# Minibinder substitutions against a PucR family transcriptional regulator from Bacillaceae

Target: MLTYLASRNRLDVIRYEDIGLNRLFLNQQPEEIAQFIDEVFLPLTSDNEQKTELEETLLTYFETNRSATKTAKKLHIHINTLYQRLRKIEHLLQLDLSDNEDSLKIQLACHLRSTYS

Starting binder: SAMSEIQREIFEFLRRREEEVTERAERLALNIAENGDDDDDEVEEDIEELERNLAELAIIRSFMQTLLAAAS

Here is the predicted structure of the unmutated complex.
Amino acid sequence: MLTYLASRNRLDVIRYEDIGLNRLFLNQQPEEIAQFIDEVFLPLTSDNEQKTELEETLLTYFETNRSATKTAKKLHIHINTLYQRLRKIEHLLQLDLSDNEDSLKIQLACHLRSTYS
Amino acid sequence: SAMSEIQREIFEFLRRREEEVTERAERLALNIAENGDDDDDEVEEDIEELERNLAELAIIRSFMQTLLAAAS
Repeated sequence: MLTYLASRNRLDVIRYEDIGLNRLFLNQQPEEIAQFIDEVFLPLTSDNEQKTELEETLLTYFETNRSATKTAKKLHIHINTLYQRLRKIEHLLQLDLSDNEDSLKIQLACHLRSTYS
Repeated sequence: SAMSEIQREIFEFLRRREEEVTERAERLALNIAENGDDDDDEVEEDIEELERNLAELAIIRSFMQTLLAAAS
């Protein structure tokens, strides 16, 4: 079991998944909270503002409890445009928005950002 | 020994999420019980969704336990 896990690409998968939630649970210093938030949101921005189209789309998607229809209406975009943005978000974050752990990680990051940033 | 304000905030977030997923699971279980006769396609879809909600619940509870252990 452990030897089998060692044969995987440990740098990308283990650090991305493990550093986010586990480090936050062990150490809640302001810098660790900021790092956790940045791991989610920084890849979505293309400039110095952190309110890109993709970031707004992600926030709205979780506000509507992952309803594509409500999200597209709230953003005033066509549903096909929304699906294109969601696929790009998944690519940039290296996450699956339908995965429960990935979704929980994103939701927690949203919550902490609204509370502490 | 005591949880920090941030740990408590994260724990309460996880508790609220647990309650939301539990409520969804309860609605699914009621739908399955109400419609669990010979017409099984819709029931099977509800069963599969219930299983996904239970898996999500297990993940939430695992993080809550990890947070409590880290706070000790």

All structures and binding outcomes here are computed predictions, not measurements.

## I6A, I10A, F13R

Q: If we make I6A, I10A and F13R in the binder, do we lose affinity?

A: Yes, predicted affinity falls sharply, and no reliable pose emerges. Ile6 originally touches target Gln28, Ile33 and Tyr116, while Ile10 and Phe13 cover a patch around target Leu108. Alanines and a charged arginine probably cannot replace this nonpolar surface.

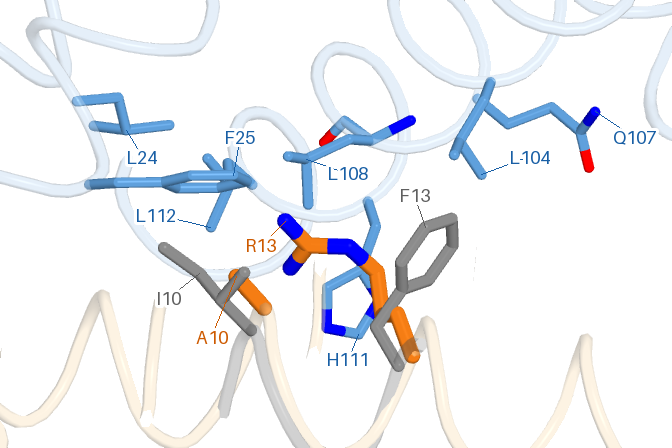
F13R and I10A near target Phe25, Leu108 and His111, overlaid on the earlier pose (old side chains gray, new orange, target blue). The close-ups each come from a single predicted structure, whose polar contacts are dashed; some don't hold up in repeat predictions, and the text doesn't count them.

## I6V, F13Y, E56D

Q: I'm worried I6V, F13Y and E56D might wreck binding. Should I be?

A: No, they should enhance it. Asp56 turns simple contact with target Asn100 into a hydrogen bond and adds a salt bridge to target Arg66. That may outweigh Val6 losing target Tyr116 and Tyr13 losing target Leu104. This mutant becomes the parent sequence, the best so far and the basis for further substitutions.

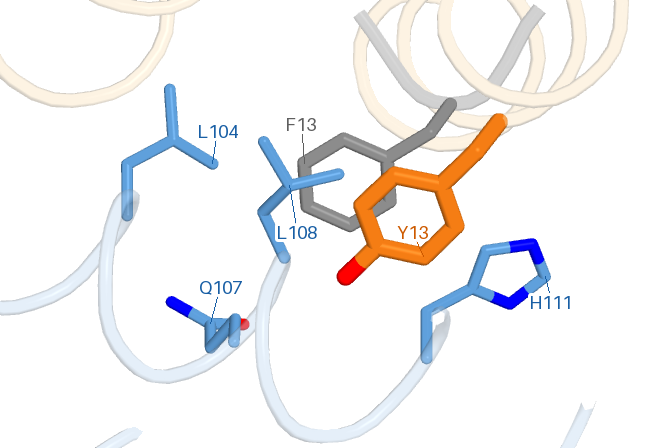
F13Y beside target Leu104, Gln107, Leu108 and His111.

## I10V, Y13L, D56E

Q: Predict the consequence of I10V, Y13L and D56E for target engagement.

A: Probably much weaker engagement, with no dependable pose. Both side chains facing target Leu108 shrink, and the longer Glu56 may misplace the charge that meets target Arg66.

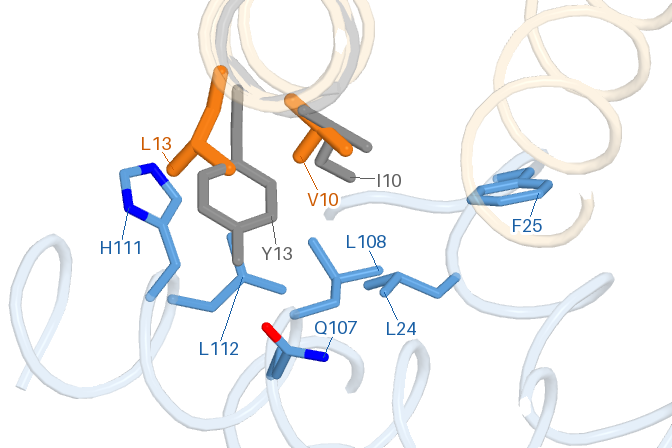
Y13L and I10V near target Leu108 and His111, overlaid on the parent's pose.

## Y13F, S62R, T66E

Q: Can the Y13F, S62R, T66E mutant out-bind the parent sequence?

A: Yes, it is predicted to, and it becomes the parent sequence. Phe13 regains target Leu104. Arg62 forms a salt bridge with target Glu101, where serine had no stable partner. Glu66 keeps target Phe25 and adds a hydrogen bond to target Asn22. Any of these could contribute.

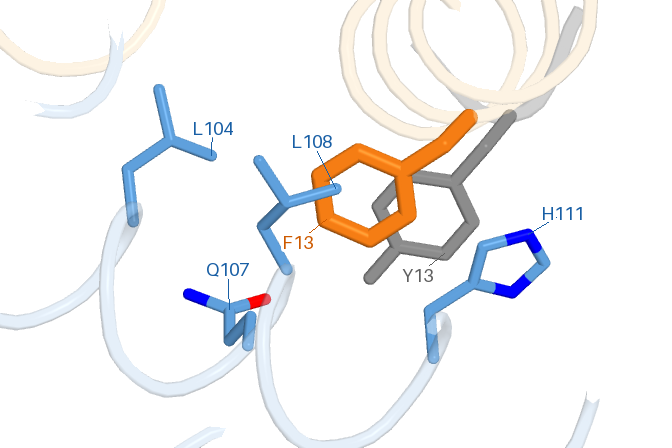
Y13F beside target Leu104, Leu108 and His111.

## E9H, R24K, A55L

Q: If we make E9H, R24K and A55L, do we lose affinity?

A: Yes, modelled affinity drops steeply. His9 preserves glutamate's contacts with target His111 and Thr115, and Leu55, like alanine, only grazes target Asn100. Lys24 loses arginine's hydrogen bond to target Asn65, suggesting that positive charge alone is insufficient there.

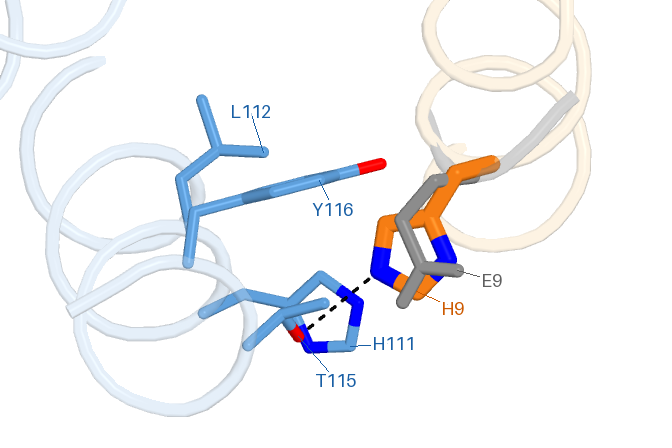
E9H beside target His111 and Thr115.

## I10W, R24H, I59N

Q: Should I worry that I10W, R24H and I59N might wreck binding?

A: Yes, binding is predicted to worsen greatly, leaving no credible pose. Tryptophan may crowd Ile10's site against target Leu24 and Leu108. The binder's Arg24 and Ile59, partners of target Asn65 and Glu101, also disappear.

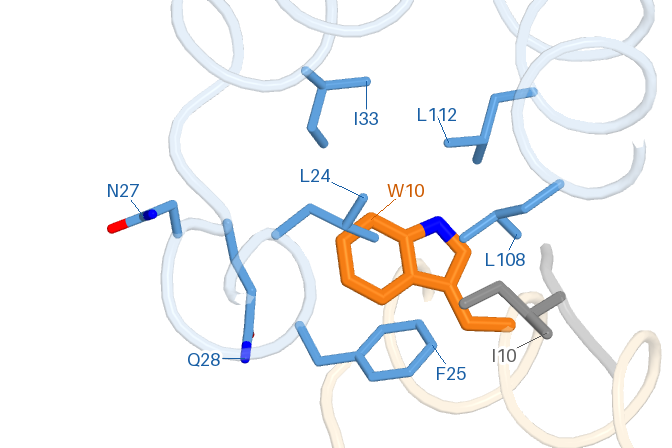
I10W near target Leu24, Phe25 and Leu108.

## V6A, R62S, E66V

Q: Predict the consequence of V6A, R62S and E66V for engagement.

A: Probably far weaker engagement. Ala6 no longer reaches target Ile33, Ser62 gives up the salt bridge to target Glu101, and Val66 retains target Phe25 but cannot hydrogen-bond to target Asn22.

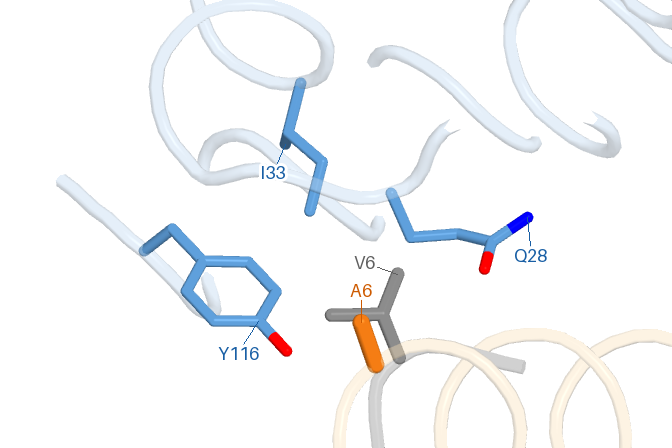
V6A near target Gln28 and Ile33.

## Q7R, I60Q

Q: Can the Q7R, I60Q mutant out-bind the parent sequence?

A: No, it falls far short in the prediction. Arg7 loses glutamine's hydrogen bond to the target's Phe25 backbone, though its own backbone bonds to target Gln28. Polar Gln60 scarcely reaches target Leu104, which isoleucine covered. The binder shifts, and its Phe63 leaves target Phe25 and Glu101.

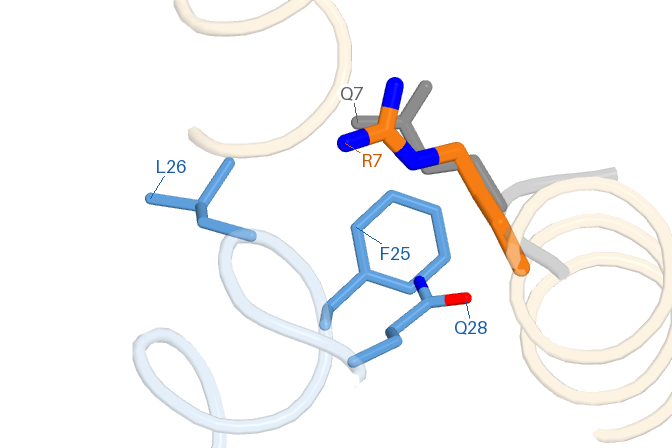
Q7R near target Phe25 and Gln28, with the old binder overlaid on the new pose.

## V6A, R24I

Q: If we make V6A and R24I, do we lose affinity?

A: Yes, computed affinity falls. Alanine again loses target Ile33, and nonpolar Ile24 cannot supply the hydrogen bond to target Asn65. Either loss could be responsible.

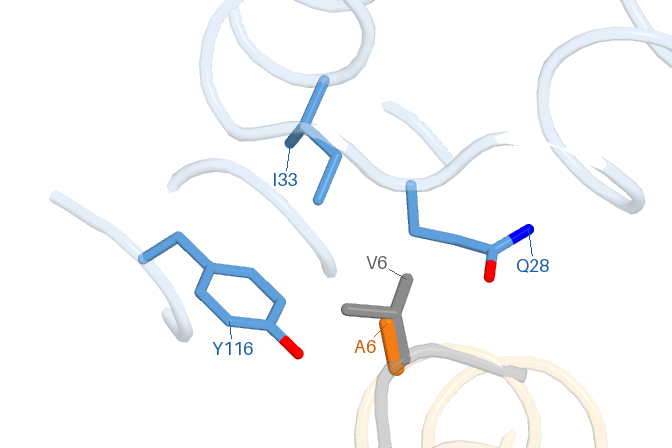
V6A near target Gln28, Ile33 and Tyr116.

## V6N, I10Y, L67I

Q: I'm worried V6N, I10Y and L67I might wreck binding. Should I be?

A: Yes, predicted binding suffers badly. Asn6 loses target Gln28, and Ile67 trades target Phe25 for Asn22. Tyr10 leaves target Leu24, touches Phe25 and hydrogen-bonds to Asn22, yet these new contacts apparently cannot compensate.

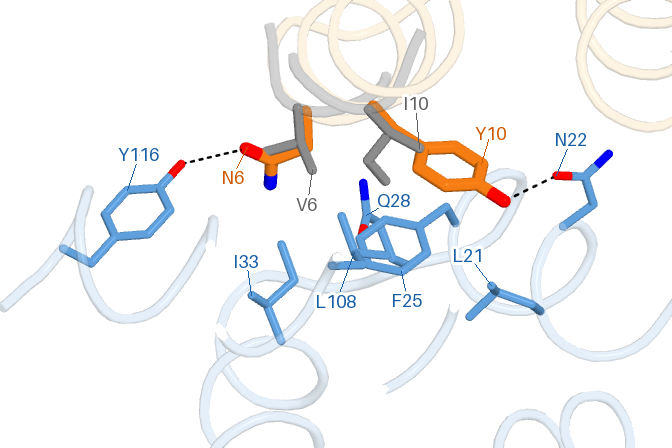
I10Y and V6N near target Asn22, Phe25 and Ile33.

## S4N, E5L, E9S

Q: Predict the consequence of S4N, E5L and E9S for engagement.

A: Probably weaker engagement. Asn4 gains a hydrogen bond to target Gln28, while position 5 still just brushes target Tyr116. Ser9 keeps the bond to target His111 but packs against Tyr116 instead of His111 and Thr115. These contacts do not clearly explain the decline.

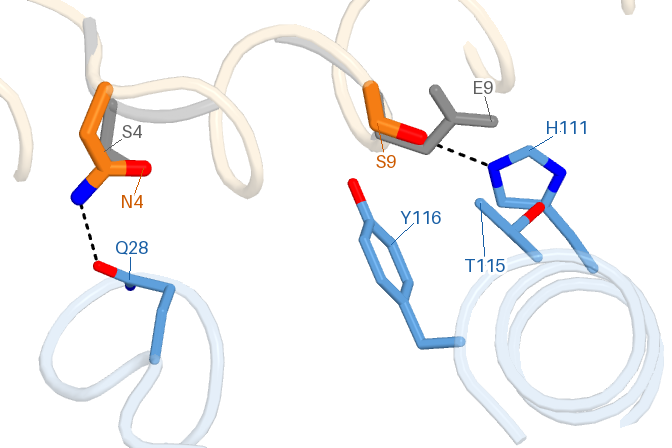
E9S and S4N near target Gln28, His111 and Tyr116.

## E9K, R24V, A70F

Q: Can the E9K, R24V, A70F mutant out-bind the parent sequence?

A: No, it is predicted to trail by a wide margin. Lys9 and Val24 forfeit the hydrogen bonds to target His111 and Asn65, respectively. The bulkier Phe70 touches target Phe25 and Leu26, as alanine already does.

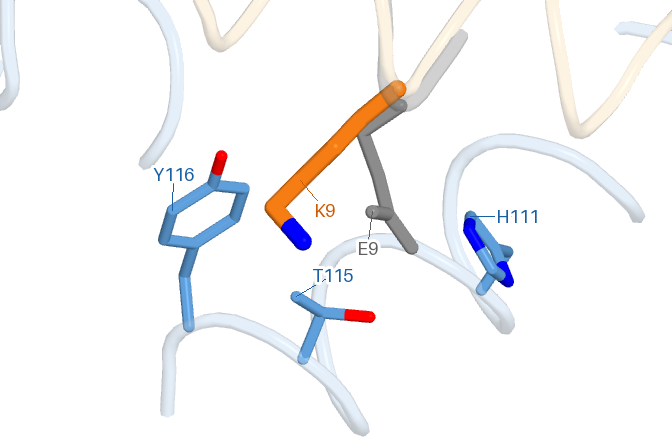
E9K near target His111, Thr115 and Tyr116.

## E9D, R62N, L67V

Q: If we make E9D, R62N and L67V, do we lose affinity?

A: Yes, expected affinity falls. Asp9 still bonds to target His111, and Val67 still meets target Phe25. Likelier causes are that neutral Asn62 abandons the salt bridge to target Glu101 and that binder Glu66 loses its bond to target Asn22.

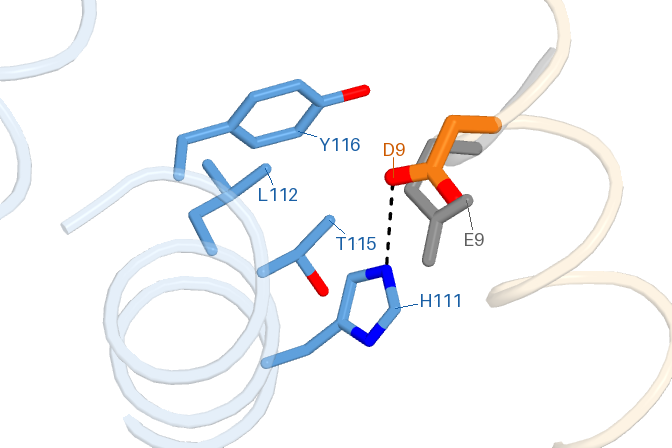
E9D beside target His111 and Tyr116.

## S4D, L14P, D56M

Q: Should I worry that S4D, L14P and D56M might wreck binding?

A: Yes, the prediction is far worse, with no trustworthy pose. Proline probably disrupts the first helix where Leu14 meets target Leu104, and methionine cannot form a salt bridge with target Arg66. Position 4 has little contact to lose.

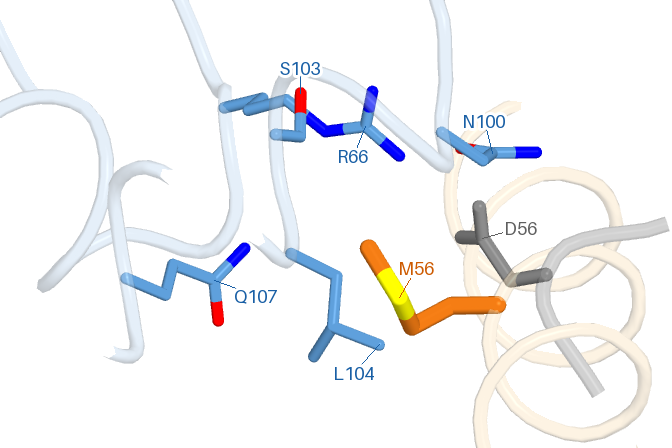
D56M near target Arg66 and Asn100.

## E9Q, D56F, L67F

Q: Predict the consequence of E9Q, D56F and L67F for engagement.

A: Probably much weaker engagement. Gln9 keeps the bond to target His111, and Phe67 stays on target Phe25. Phe56 rests against target Asn100 and Leu104, but this seems a poor exchange for aspartate's salt bridge and hydrogen bond.

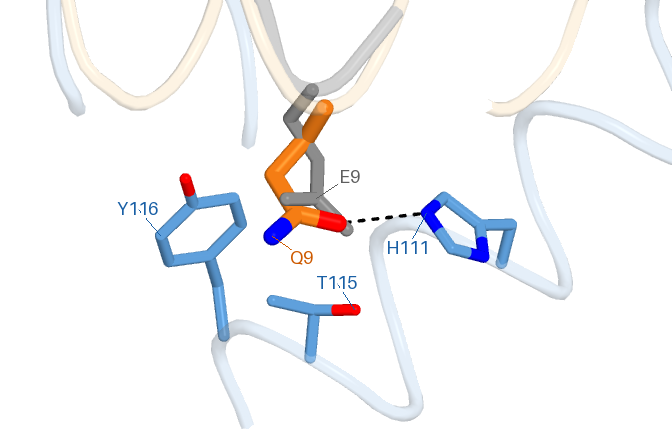
E9Q beside target His111, Thr115 and Tyr116.

## R24V, I59L, L67A

Q: Can the R24V, I59L, L67A mutant out-bind the parent sequence?

A: No, it is modelled to fall short. Leu59 extends its contacts from target Glu101 to Asn100 and Leu104, and Ala67 still touches target Phe25. However, Val24 loses target Asn65, and binder Phe63 slips off target Phe25 and Glu101.

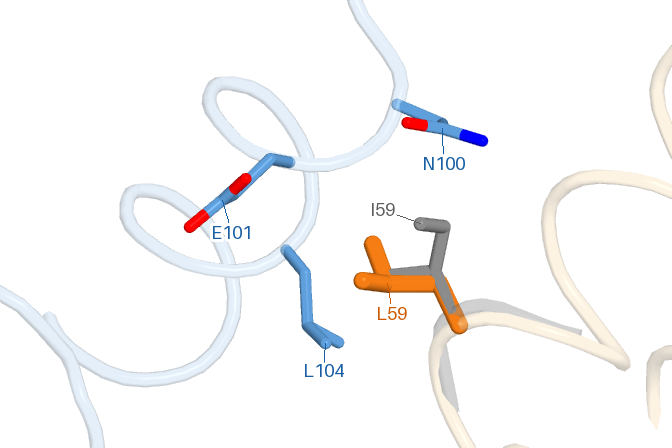
I59L beside target Asn100, Glu101 and Leu104.

## R24Y, D56R, F63M

Q: If we make R24Y, D56R and F63M, do we lose affinity?

A: Yes, predicted affinity plunges. Arg56 still bonds to target Asn100 but sets a positive charge beside target Arg66, replacing attraction with likely repulsion. Tyr24 loses target Asn65, and Met63 loses target Asn22.

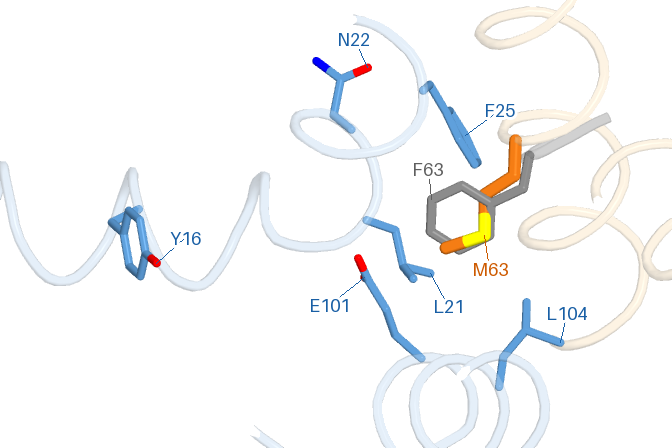
F63M among target Leu21, Asn22, Phe25 and Leu104.

## E9N, R52Q

Q: I'm worried E9N and R52Q might wreck binding. Should I be?

A: No, they should enhance it, and this mutant becomes the parent sequence. Asn9 keeps the hydrogen bond to target His111, packing against Tyr116 instead of His111 and Thr115. Arg52 only skims target Asn100, whereas Gln52 settles against target Arg66. Removing a positive charge near that arginine may help, though neither substitution is tested alone.

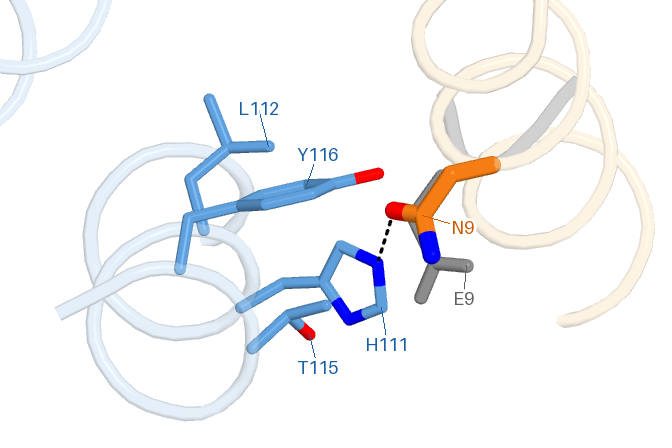
E9N beside target His111 and Tyr116.

## R24F, F63M

Q: Predict the consequence of R24F and F63M for engagement.

A: Probably far weaker engagement. Phe24 cannot hydrogen-bond to target Asn65. Met63 retains target Leu21, Phe25 and Leu104 but loses Asn22 and Glu101, perhaps because a flexible chain fills this site less fully than a ring.

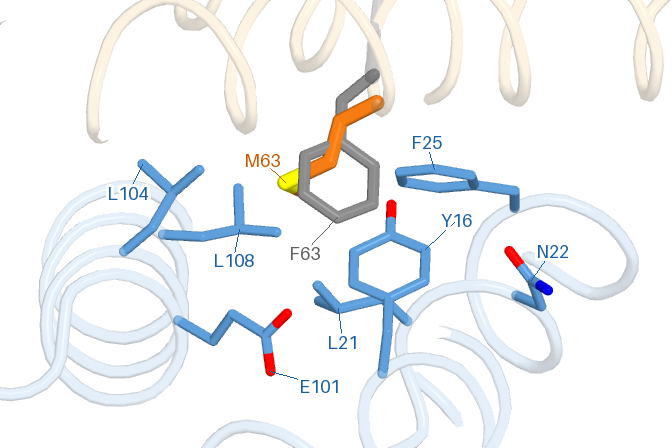
F63M among target Leu21, Asn22, Phe25 and Glu101.

## The final design

The best design carries I6V, E9N, R52Q, E56D, S62R and T66E, and is predicted to bind far better than the start.

Final binder: SAMSEVQRNIFEFLRRREEEVTERAERLALNIAENGDDDDDEVEEDIEELEQNLADLAIIRRFMQELLAAAS

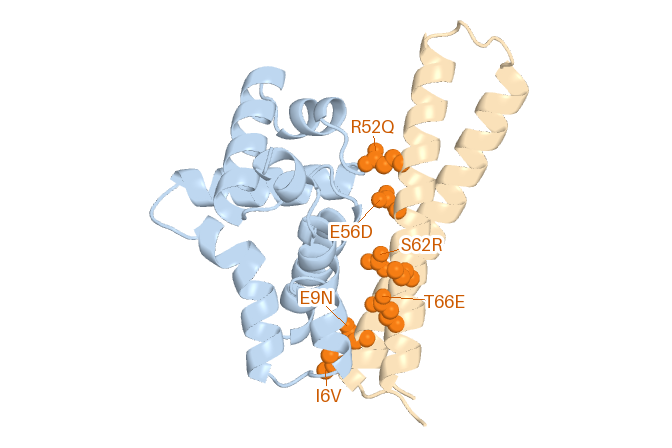
The final complex, target pale blue and binder pale orange, with side chains that differ from the start as orange spheres.

## What this target wants

Substitutions always come in groups, so individual preferences remain inferences. The predictions favor a nonpolar core: binder Ile10, Phe13, Leu14, Ile60, Phe63 and Leu67 covering target Leu21, Phe25, Leu104 and Leu108, with Val6 reaching target Ile33.

Around it, they favor matched polar partners. Binder Asp56 and neutral Gln52 face target Arg66, and binder Arg62 pairs with target Glu101. Binder Gln7, Asn9, Arg24 and Glu66 hydrogen-bond to the target's Phe25 backbone, His111, Asn65 and Asn22, respectively.

The predictions argue against shrinking core side chains, large aromatics at binder position 10, proline in the first helix, methionine at 63, and a positive or nonpolar residue at 56. Every mutant that replaces binder Arg24 is also predicted to bind worse.